The surface this binder covers on ribosome-binding factor A from Cardinium spans a helix near the N-terminus, neighbouring beta strands and their loops, and a C-terminal helix with a short acidic tail. It mixes exposed hydrophobic side chains with small hydroxyl groups and accessible backbone.

The target sequence is: MVQATHAIKIKQMAKLVQRELGILFLIETARLFGGAVISVTTVDLSSDLSLAKVYLSFSLNEEQATLLQKIDGHKSTMRRLLGKRVAGKMHKIPNLKFIIDRSVMQGARVTALIDQLEAD

The starting binder, a helical miniprotein of 94 residues, is: SEEAKRALEGLEKGLKELISKFEKGEITTPKQVSKALFKVMKELAKKAPPTEMFAQIMAILTLIFSGIKAGQVEEGVELLKKLLAKVQELIKQQ

Structure prediction before any mutation:
Amino acid sequence: MVQATHAIKIKQMAKLVQRELGILFLIETARLFGGAVISVTTVDLSSDLSLAKVYLSFSLNEEQATLLQKIDGHKSTMRRLLGKRVAGKMHKIPNLKFIIDRSVMQGARVTALIDQLEAD
Amino acid sequence: SEEAKRALEGLEKGLKELISKFEKGEITTPKQVSKALFKVMKELAKKAPPTEMFAQIMAILTLIFSGIKAGQVEEGVELLKKLLAKVQELIKQQ
């Protein structure tokens, strides 16, 4: 019997949260957020599953802080929708903290993301 | 799916047009190139089914957009060329 370590399980759950929130932002962008394109770039999940730090990247011309405030206004809706999508896969649905991804574009990071793309 | 293939084909067309304009010198500045990329991203958002692949593609595009807007235009266009090649591969898998 192979036993996953706690750190491996947390990383797996963080990827699940990242995937499902990324899909949710695709679904909800036009309805809730105006014409902005909002993407989830990374999720840092606490070891007790209580908090997910969700890093967001934007493509739009308006102030990122203003858009973040709008996204924060829908935080509980996004958490509820996340909970429906991950029901049965996580024993606890984390609270969400949305953070602007301010990292400078790094060619190696973006190339790795491109290389990891798979057909659905 | 046919919806996914059409969305990928639209993305392919938009990326090719952007890259061609850049290579011809028709767009050159961070503002010009990021504006062109934003149009590509909006068209994709309209057409793309809400799947993991398209969420990941959009994340890649927003990171490149941010870099181009910050002045990394040539680096950003090179990454768009890599993404185009990958999109063409994904189209064949649909």

All structures and binding effects here are model predictions, and experiments might show otherwise. Each mutant is built on, and compared with, the template, meaning the best design so far. Substitutions are always in the binder, and because they come in pairs, one can rarely take sole credit or blame.

Introducing p.Ile60Phe and p.Glu75Arg sharply decreases predicted affinity. In the template, Ile60 on binder helix 3 nestles against target Leu113, Ile114 and Leu117, while Glu75 on helix 4 lies against target Met105. The mutant cannot be placed on the target reliably, so there are no new contacts to read. An aromatic ring may be too bulky for the isoleucine's site.

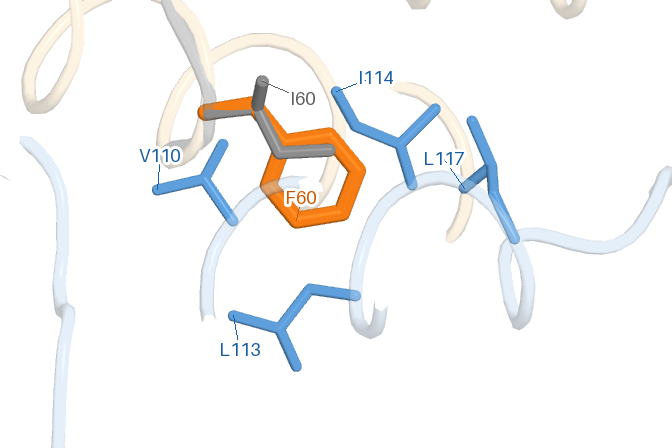
The p.Ile60Phe site with target Val110, Leu113, Ile114 and Leu117, showing the old side chain in gray, the new in orange and the target in blue. Dashes in these pictures mark polar contacts in a single prediction; the text goes by what most predictions agree on, which may be fewer bonds.

For the mutant with p.Gln72Lys and p.Lys82Arg, predicted affinity stays about level. Binder Lys72, in a loop, keeps the glutamine's hydrogen bond to the backbone of target Met105 and also reaches Val104. On helix 4, Arg82 trades a hydrogen bond to target Thr111 for a salt bridge with Asp115 and contact with Thr111 and Ile114. Exposed salt bridges compete with water, which may be why the template is not bettered.

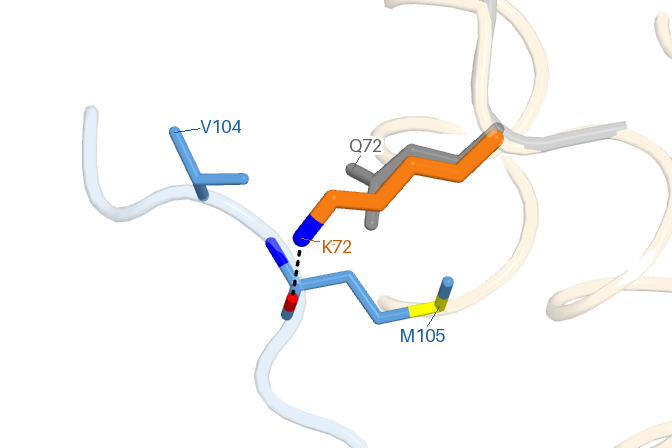
The p.Gln72Lys site with target Val104 and Met105.

What p.Ile60Leu and p.Leu83Tyr do in the model is reduce binding. The new leucine still meets target Leu113 and Ile114 but loses Leu117, which Tyr83 on binder helix 4 picks up. Binder Leu63 also leaves target Arg109, and binder Lys82 loses its hydrogen bond. Leucine and isoleucine differ only in branching, so shape may matter here as well as hydrophobicity.

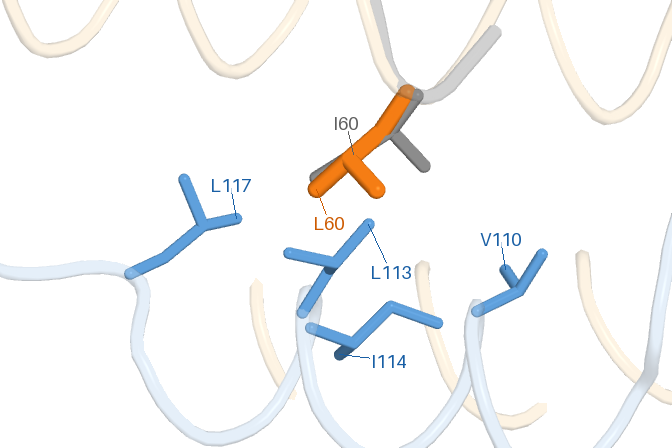
The p.Ile60Leu site with target Val110, Leu113, Ile114 and Leu117.

The mutant with p.Phe65His and p.Leu83Lys is predicted to bind less strongly. His65 on binder helix 3 adds a hydrogen bond to target Ser59, but Lys83 gives up the leucine's contact with target Ile114. The binder shifts, gaining some contacts along helix 3 while its Thr51 and Met53 lose hydrogen bonds to target Asp120. A charge is probably a poor replacement for leucine beside this hydrophobic patch.

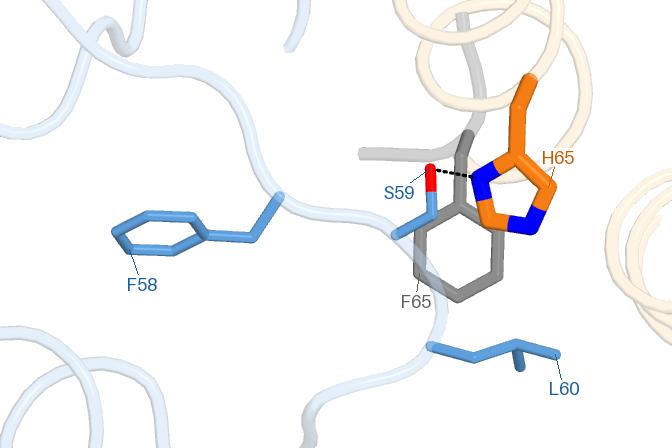
The p.Phe65His site with target Phe58, Ser59 and Leu60.

Introducing p.Phe38Asn and p.Phe65Tyr increases predicted affinity, and this mutant becomes the template. Phe38 on binder helix 2 rests against target Ser59 and Leu60, whereas Asn38 only grazes them. Tyr65 preserves the ring contact with Ser59. These contacts do not explain the gain, although more polar side chains plausibly suit an exposed, serine-bearing loop.

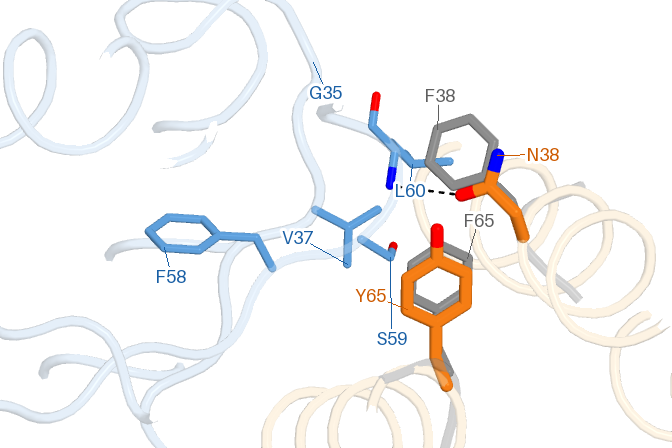
The p.Phe65Tyr and p.Phe38Asn sites with target Gly35, Val37, Phe58, Ser59 and Leu60.

With p.Asn38Ser and p.Leu79His, predicted affinity falls steeply. Binder Ser38 makes no lasting contact. On helix 4, Leu79 covers target Met105, Gly107 and Val110; histidine hydrogen-bonds to the Gly107 backbone but abandons Met105. Helix 3 also loses contacts with target Arg109, Leu117 and Asp120. The new bond may not repay burying a polar ring in a hydrophobic site.

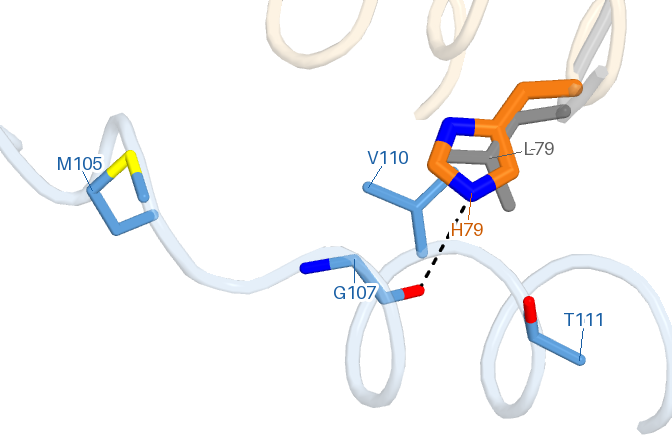
The p.Leu79His site with target Met105, Gly107, Val110 and Thr111.

The effect of p.Gln72Arg and p.Gln94Phe is to reduce modelled binding. Binder Arg72 behaves like the earlier lysine, keeping the bond to target Met105 and adding Val104. At the binder's C-terminus, Phe94 loses the glutamine's faint contact with target Ala119. Binder Thr62 gains a hydrogen bond to target Ser57, but helix 4 loses contacts with target Gly107, Leu117 and Ala119, a loosening that may explain the decline.

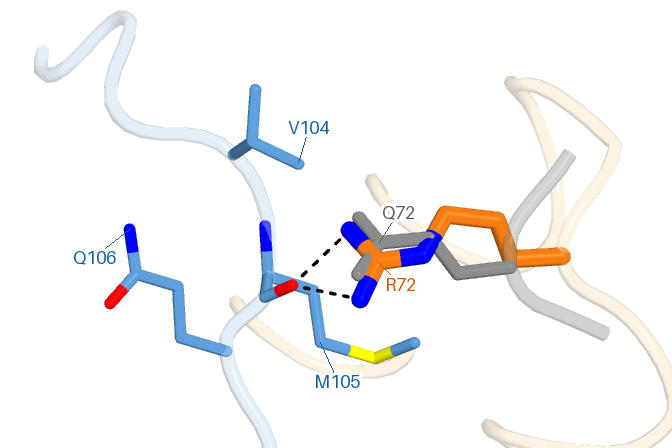
The p.Gln72Arg site with target Val104, Met105 and Gln106.

The p.Ile60Val and p.Leu79Met mutant is expected to bind less strongly. Binder Val60, one carbon shorter, no longer reaches target Leu117, and Met79 keeps only target Val110 of the leucine's partners. Binder Ala59 also loses its backbone hydrogen bond to target Ser39, though Ser66 gains a bond to target Ser57. Both substitutions look conservative, yet both seem to fit the target helix less snugly.

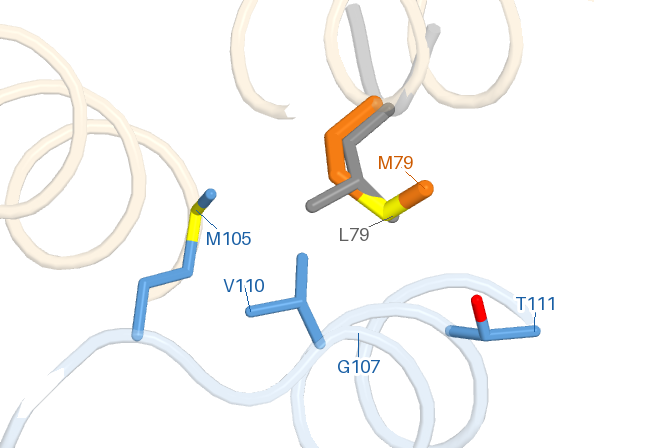
The p.Leu79Met site with target Met105, Gly107, Val110 and Thr111.

Introducing p.Pro49Ala and p.Thr51Arg, in the loop before binder helix 3, decreases predicted affinity. Position 49 only brushes target Leu26 either way. Thr51 hydrogen-bonds to target Asp120, whereas Arg51 merely lies against it, forming no salt bridge despite the opposite charge. Binder Met53 loses side-chain contact with target Ala119 and Asp120. A short hydroxyl group seems better placed to hold this tail.

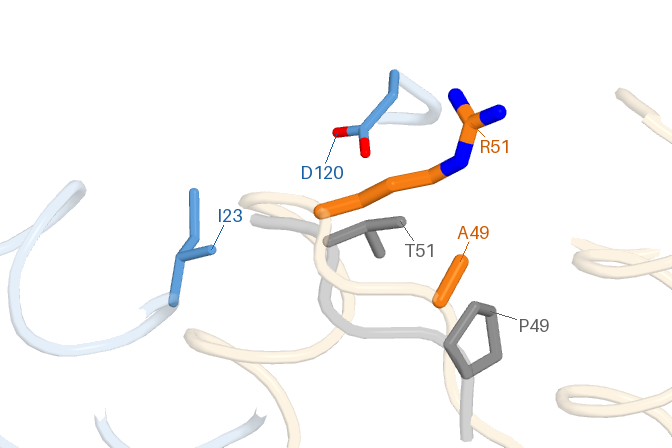
The p.Thr51Arg and p.Pro49Ala sites with target Ile23 and Asp120.

For the mutant with p.Leu63Tyr and p.Tyr65Asn, both on helix 3, predicted affinity falls. Binder Leu63 bridges target Thr41 and Arg109. Tyrosine leaves Thr41, lies along Met105, Arg109 and Val110, and hydrogen-bonds to the backbone of target Val104 and Gln106. Binder Asn65 retains only a glancing contact with target Phe58 and Ser59. The lost ring and strand contact may outweigh the new bonds.

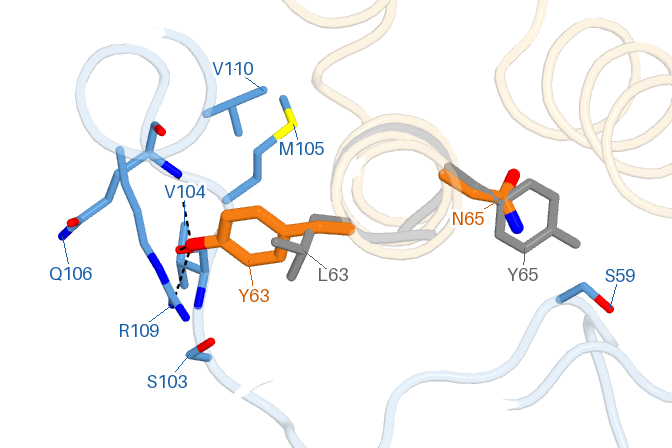
The p.Leu63Tyr and p.Tyr65Asn sites with target Ser59, Ser103, Val104, Met105, Gln106, Arg109 and Val110.

What p.Asn38Tyr and p.Pro50Gly do is greatly reduce predicted binding. Binder Tyr38 puts a ring back against target Ser59. Binder Pro50 sits on target Ile27, but glycine only skims Ile23, Leu26 and Ile27. Removing proline costs both hydrophobic surface and loop rigidity, a plausible cause, though the bulk at position 38 may contribute.

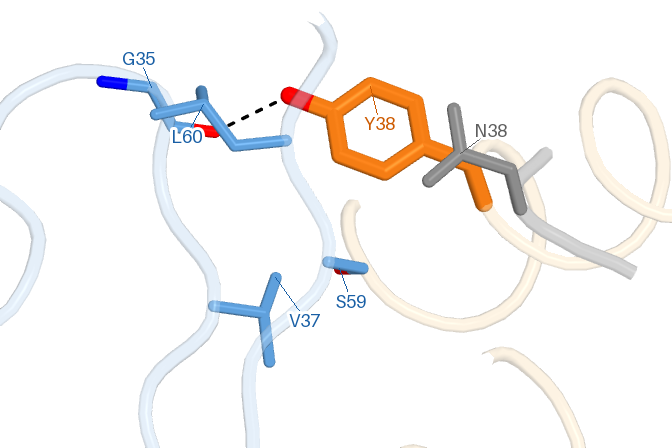
The p.Asn38Tyr site with target Gly35, Val37, Ser59 and Leu60.

The mutant with p.Ala59Gly and p.Gln93Glu likely binds less strongly, according to the model. Ala59 on binder helix 3 makes a backbone hydrogen bond to target Ser39, which Gly59 hardly reaches. At the end of helix 4, Glu93 largely loses the glutamine's contact with target Ala119. Glycine tends to destabilize helices, and glutamate may be repelled by the acidic tail.

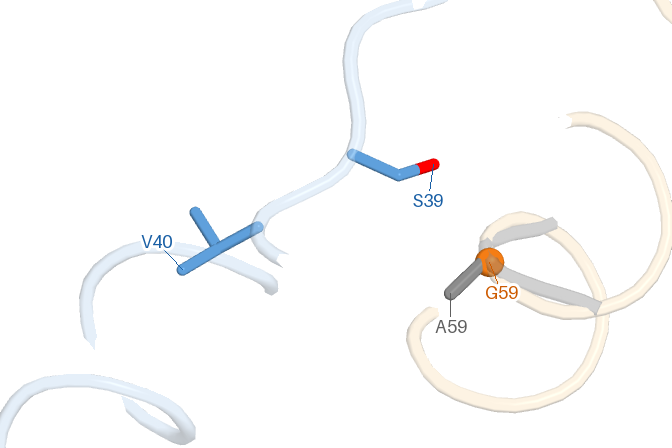
The p.Ala59Gly site with target Ser39 and Val40.

Introducing p.Ala59Ile and p.Ser66Asn increases predicted affinity, giving a new template. Binder Ile59 exchanges the backbone bond for side-chain contact along target Ser39, Val40 and Thr41. Further down helix 3, Ser66 has no steady partner, but Asn66 hydrogen-bonds to target Ser57 and the Phe58 backbone. Binder Leu63 gains target Val110, while contacts with target Ile23 and Leu117 and another backbone bond to Ser39 lapse. Filling space over the strands and satisfying their polar groups apparently outweigh those losses.

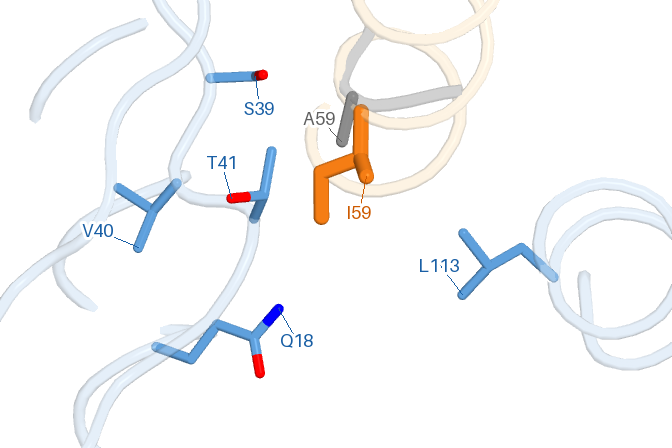
The p.Ala59Ile site with target Gln18, Ser39, Val40, Thr41 and Leu113.

With p.Met58Phe and p.Glu75Leu, predicted affinity drops steeply. Phe58 on binder helix 3 keeps the methionine's contacts with target Leu26 and Val37 and restores a backbone bond to Ser39. Binder Leu75 covers target Met105 and Gly107, giving up the glutamate's hydrogen bond to the Gly107 backbone. Nearby, binder Asn38 loses the hydrogen bond it now makes to target Ser59, Met41 leaves target Val37, and Ile59 leaves target Ser39. The rigid ring may be displacing its neighbours.

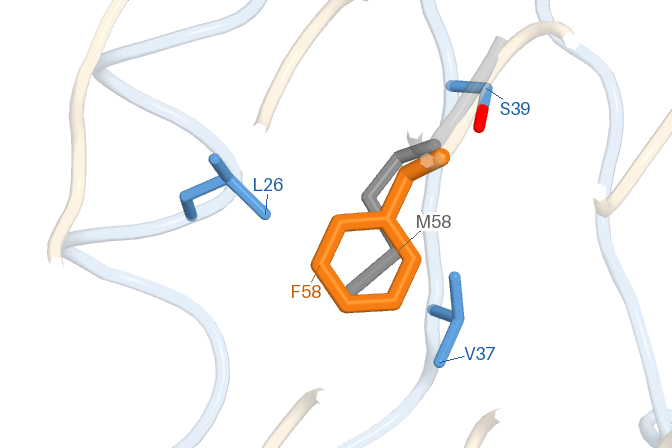
The p.Met58Phe site with target Leu26, Val37 and Ser39.

What p.Pro49Gln and p.Glu75Ala do is leave predicted binding roughly as it was, so the template stands. Binder position 49 remains marginal to target Leu26. Binder Ala75 lacks the bond to target Gly107 and scarcely meets Met105, suggesting that the glutamate's contacts contribute little on balance.

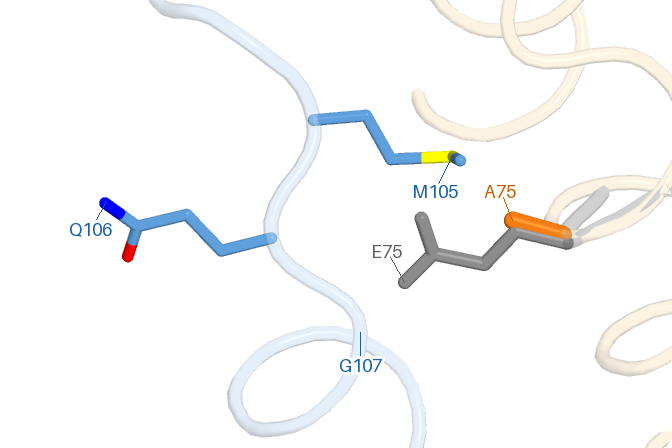
The p.Glu75Ala site with target Met105, Gln106 and Gly107.

The p.Asn38Arg and p.Thr51Ala mutant is predicted to bind much less strongly. Binder Arg38 loses the hydrogen bond to target Ser59, and Ala51 has no hydroxyl for target Asp120. Binder Met41, Met53 and Ile59 also lose contact with target Ser59, Glu118 and Thr41, respectively. Removing polar anchors at separate edges probably loosens the whole interface.

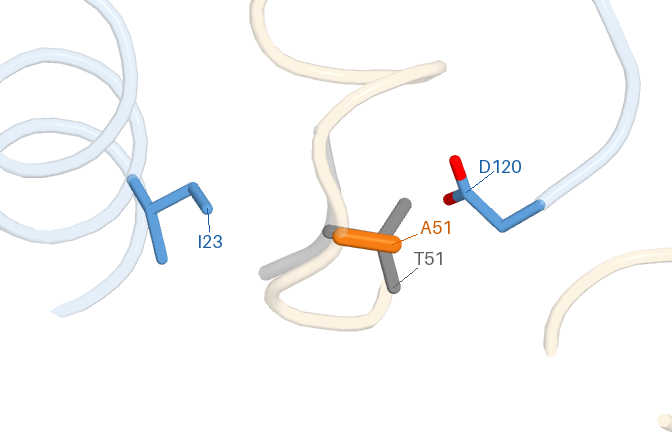
The p.Thr51Ala site with target Ile23 and Asp120.

Introducing p.Ile60Trp and p.Gly76Leu decreases predicted affinity. Binder Trp60 touches target Leu113 and Leu117 but misses Ile114, and binder Thr51 and Met53 slip from target Asp120 and Glu118. On helix 4, Leu76 just swaps a faint contact with target Met105 for one with Val110. The large ring may push the target's tail out of reach.

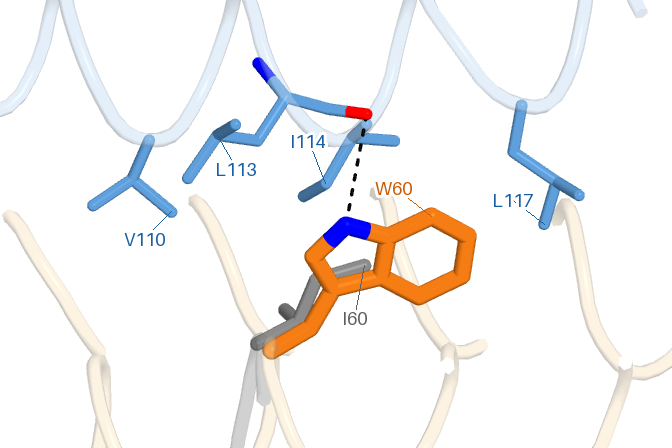
The p.Ile60Trp site with target Val110, Leu113, Ile114 and Leu117.

For the mutant with p.Ala45Leu and p.Glu75Leu, predicted affinity rises, and it becomes the template. On binder helix 2, Ala45 only grazes target Val37, whereas Leu45 reaches target Thr29. Binder Leu75 again covers target Met105 and Gly107 in place of the glutamate's hydrogen bond, and binder Lys82 loses its bond to target Thr111. Added hydrophobic contact is the likely benefit. The result also points to p.Met58Phe as the trouble in the earlier Leu75 mutant, although Leu45 could be masking a cost.

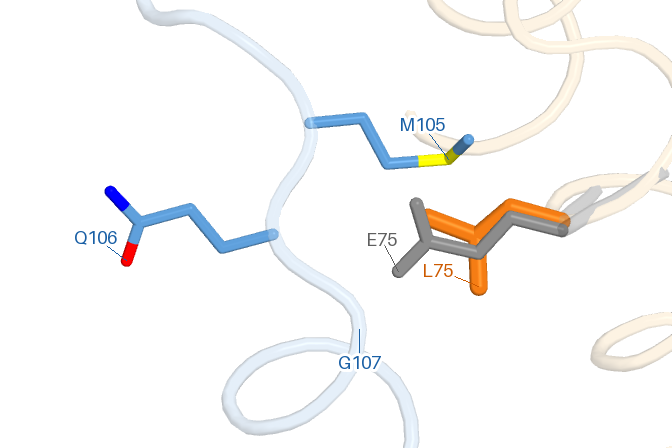
The p.Glu75Leu site with target Met105, Gln106 and Gly107.

This mutant is the best design overall, and is predicted to bind far better than the starting binder, with a confidently modelled interface. It carries p.Phe38Asn, p.Ala45Leu, p.Ala59Ile, p.Phe65Tyr, p.Ser66Asn and p.Glu75Leu.

Its sequence is: SEEAKRALEGLEKGLKELISKFEKGEITTPKQVSKALNKVMKELLKKAPPTEMFAQIMIILTLIYNGIKAGQVELGVELLKKLLAKVQELIKQQ

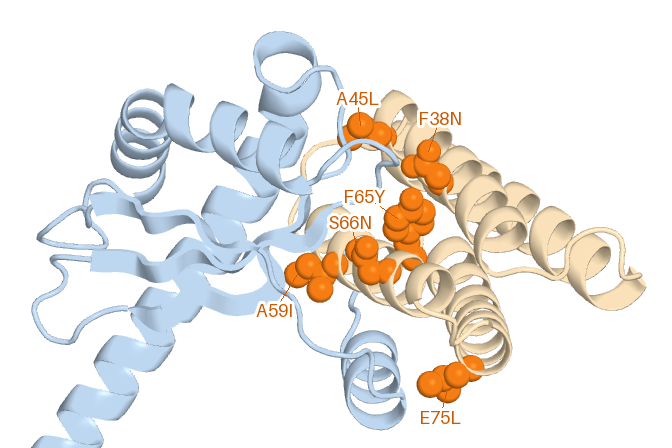
The final complex, with the target in pale blue, the binder in pale orange and side chains that differ from the start as orange spheres.

Against the target's C-terminal helix, from Met105 to Leu117, the predictions favor closely fitting aliphatic side chains: binder Ile60 and Ile64, with leucines at 63, 75, 79 and 83. Over the strands and adjoining loop, they favor binder Ile59 on target Ser39 to Thr41, surrounded by hydrogen-bonding groups. In the final model, binder Thr62 bonds to target Ser39, Asn66 to target Ser57 and Phe58, Asn38 to target Ser59, and Tyr65 to target Leu60 and Asn61. At the edges, they favor binder Leu45, Pro50 and a flexible Met58 against the target's N-terminal helix, and Thr51 holding target Asp120.

With the caveat that every substitution has a partner, the predictions argue against aromatic rings at binder 58 and 60, even modest reshaping of Ile60, polar residues at 79 and 83, glycine at 50 or 59, and replacing Asn38 or Thr51. Added positive charge brings no predicted gain, and a new hydrogen bond seems not to pay when it comes at the expense of a good hydrophobic fit.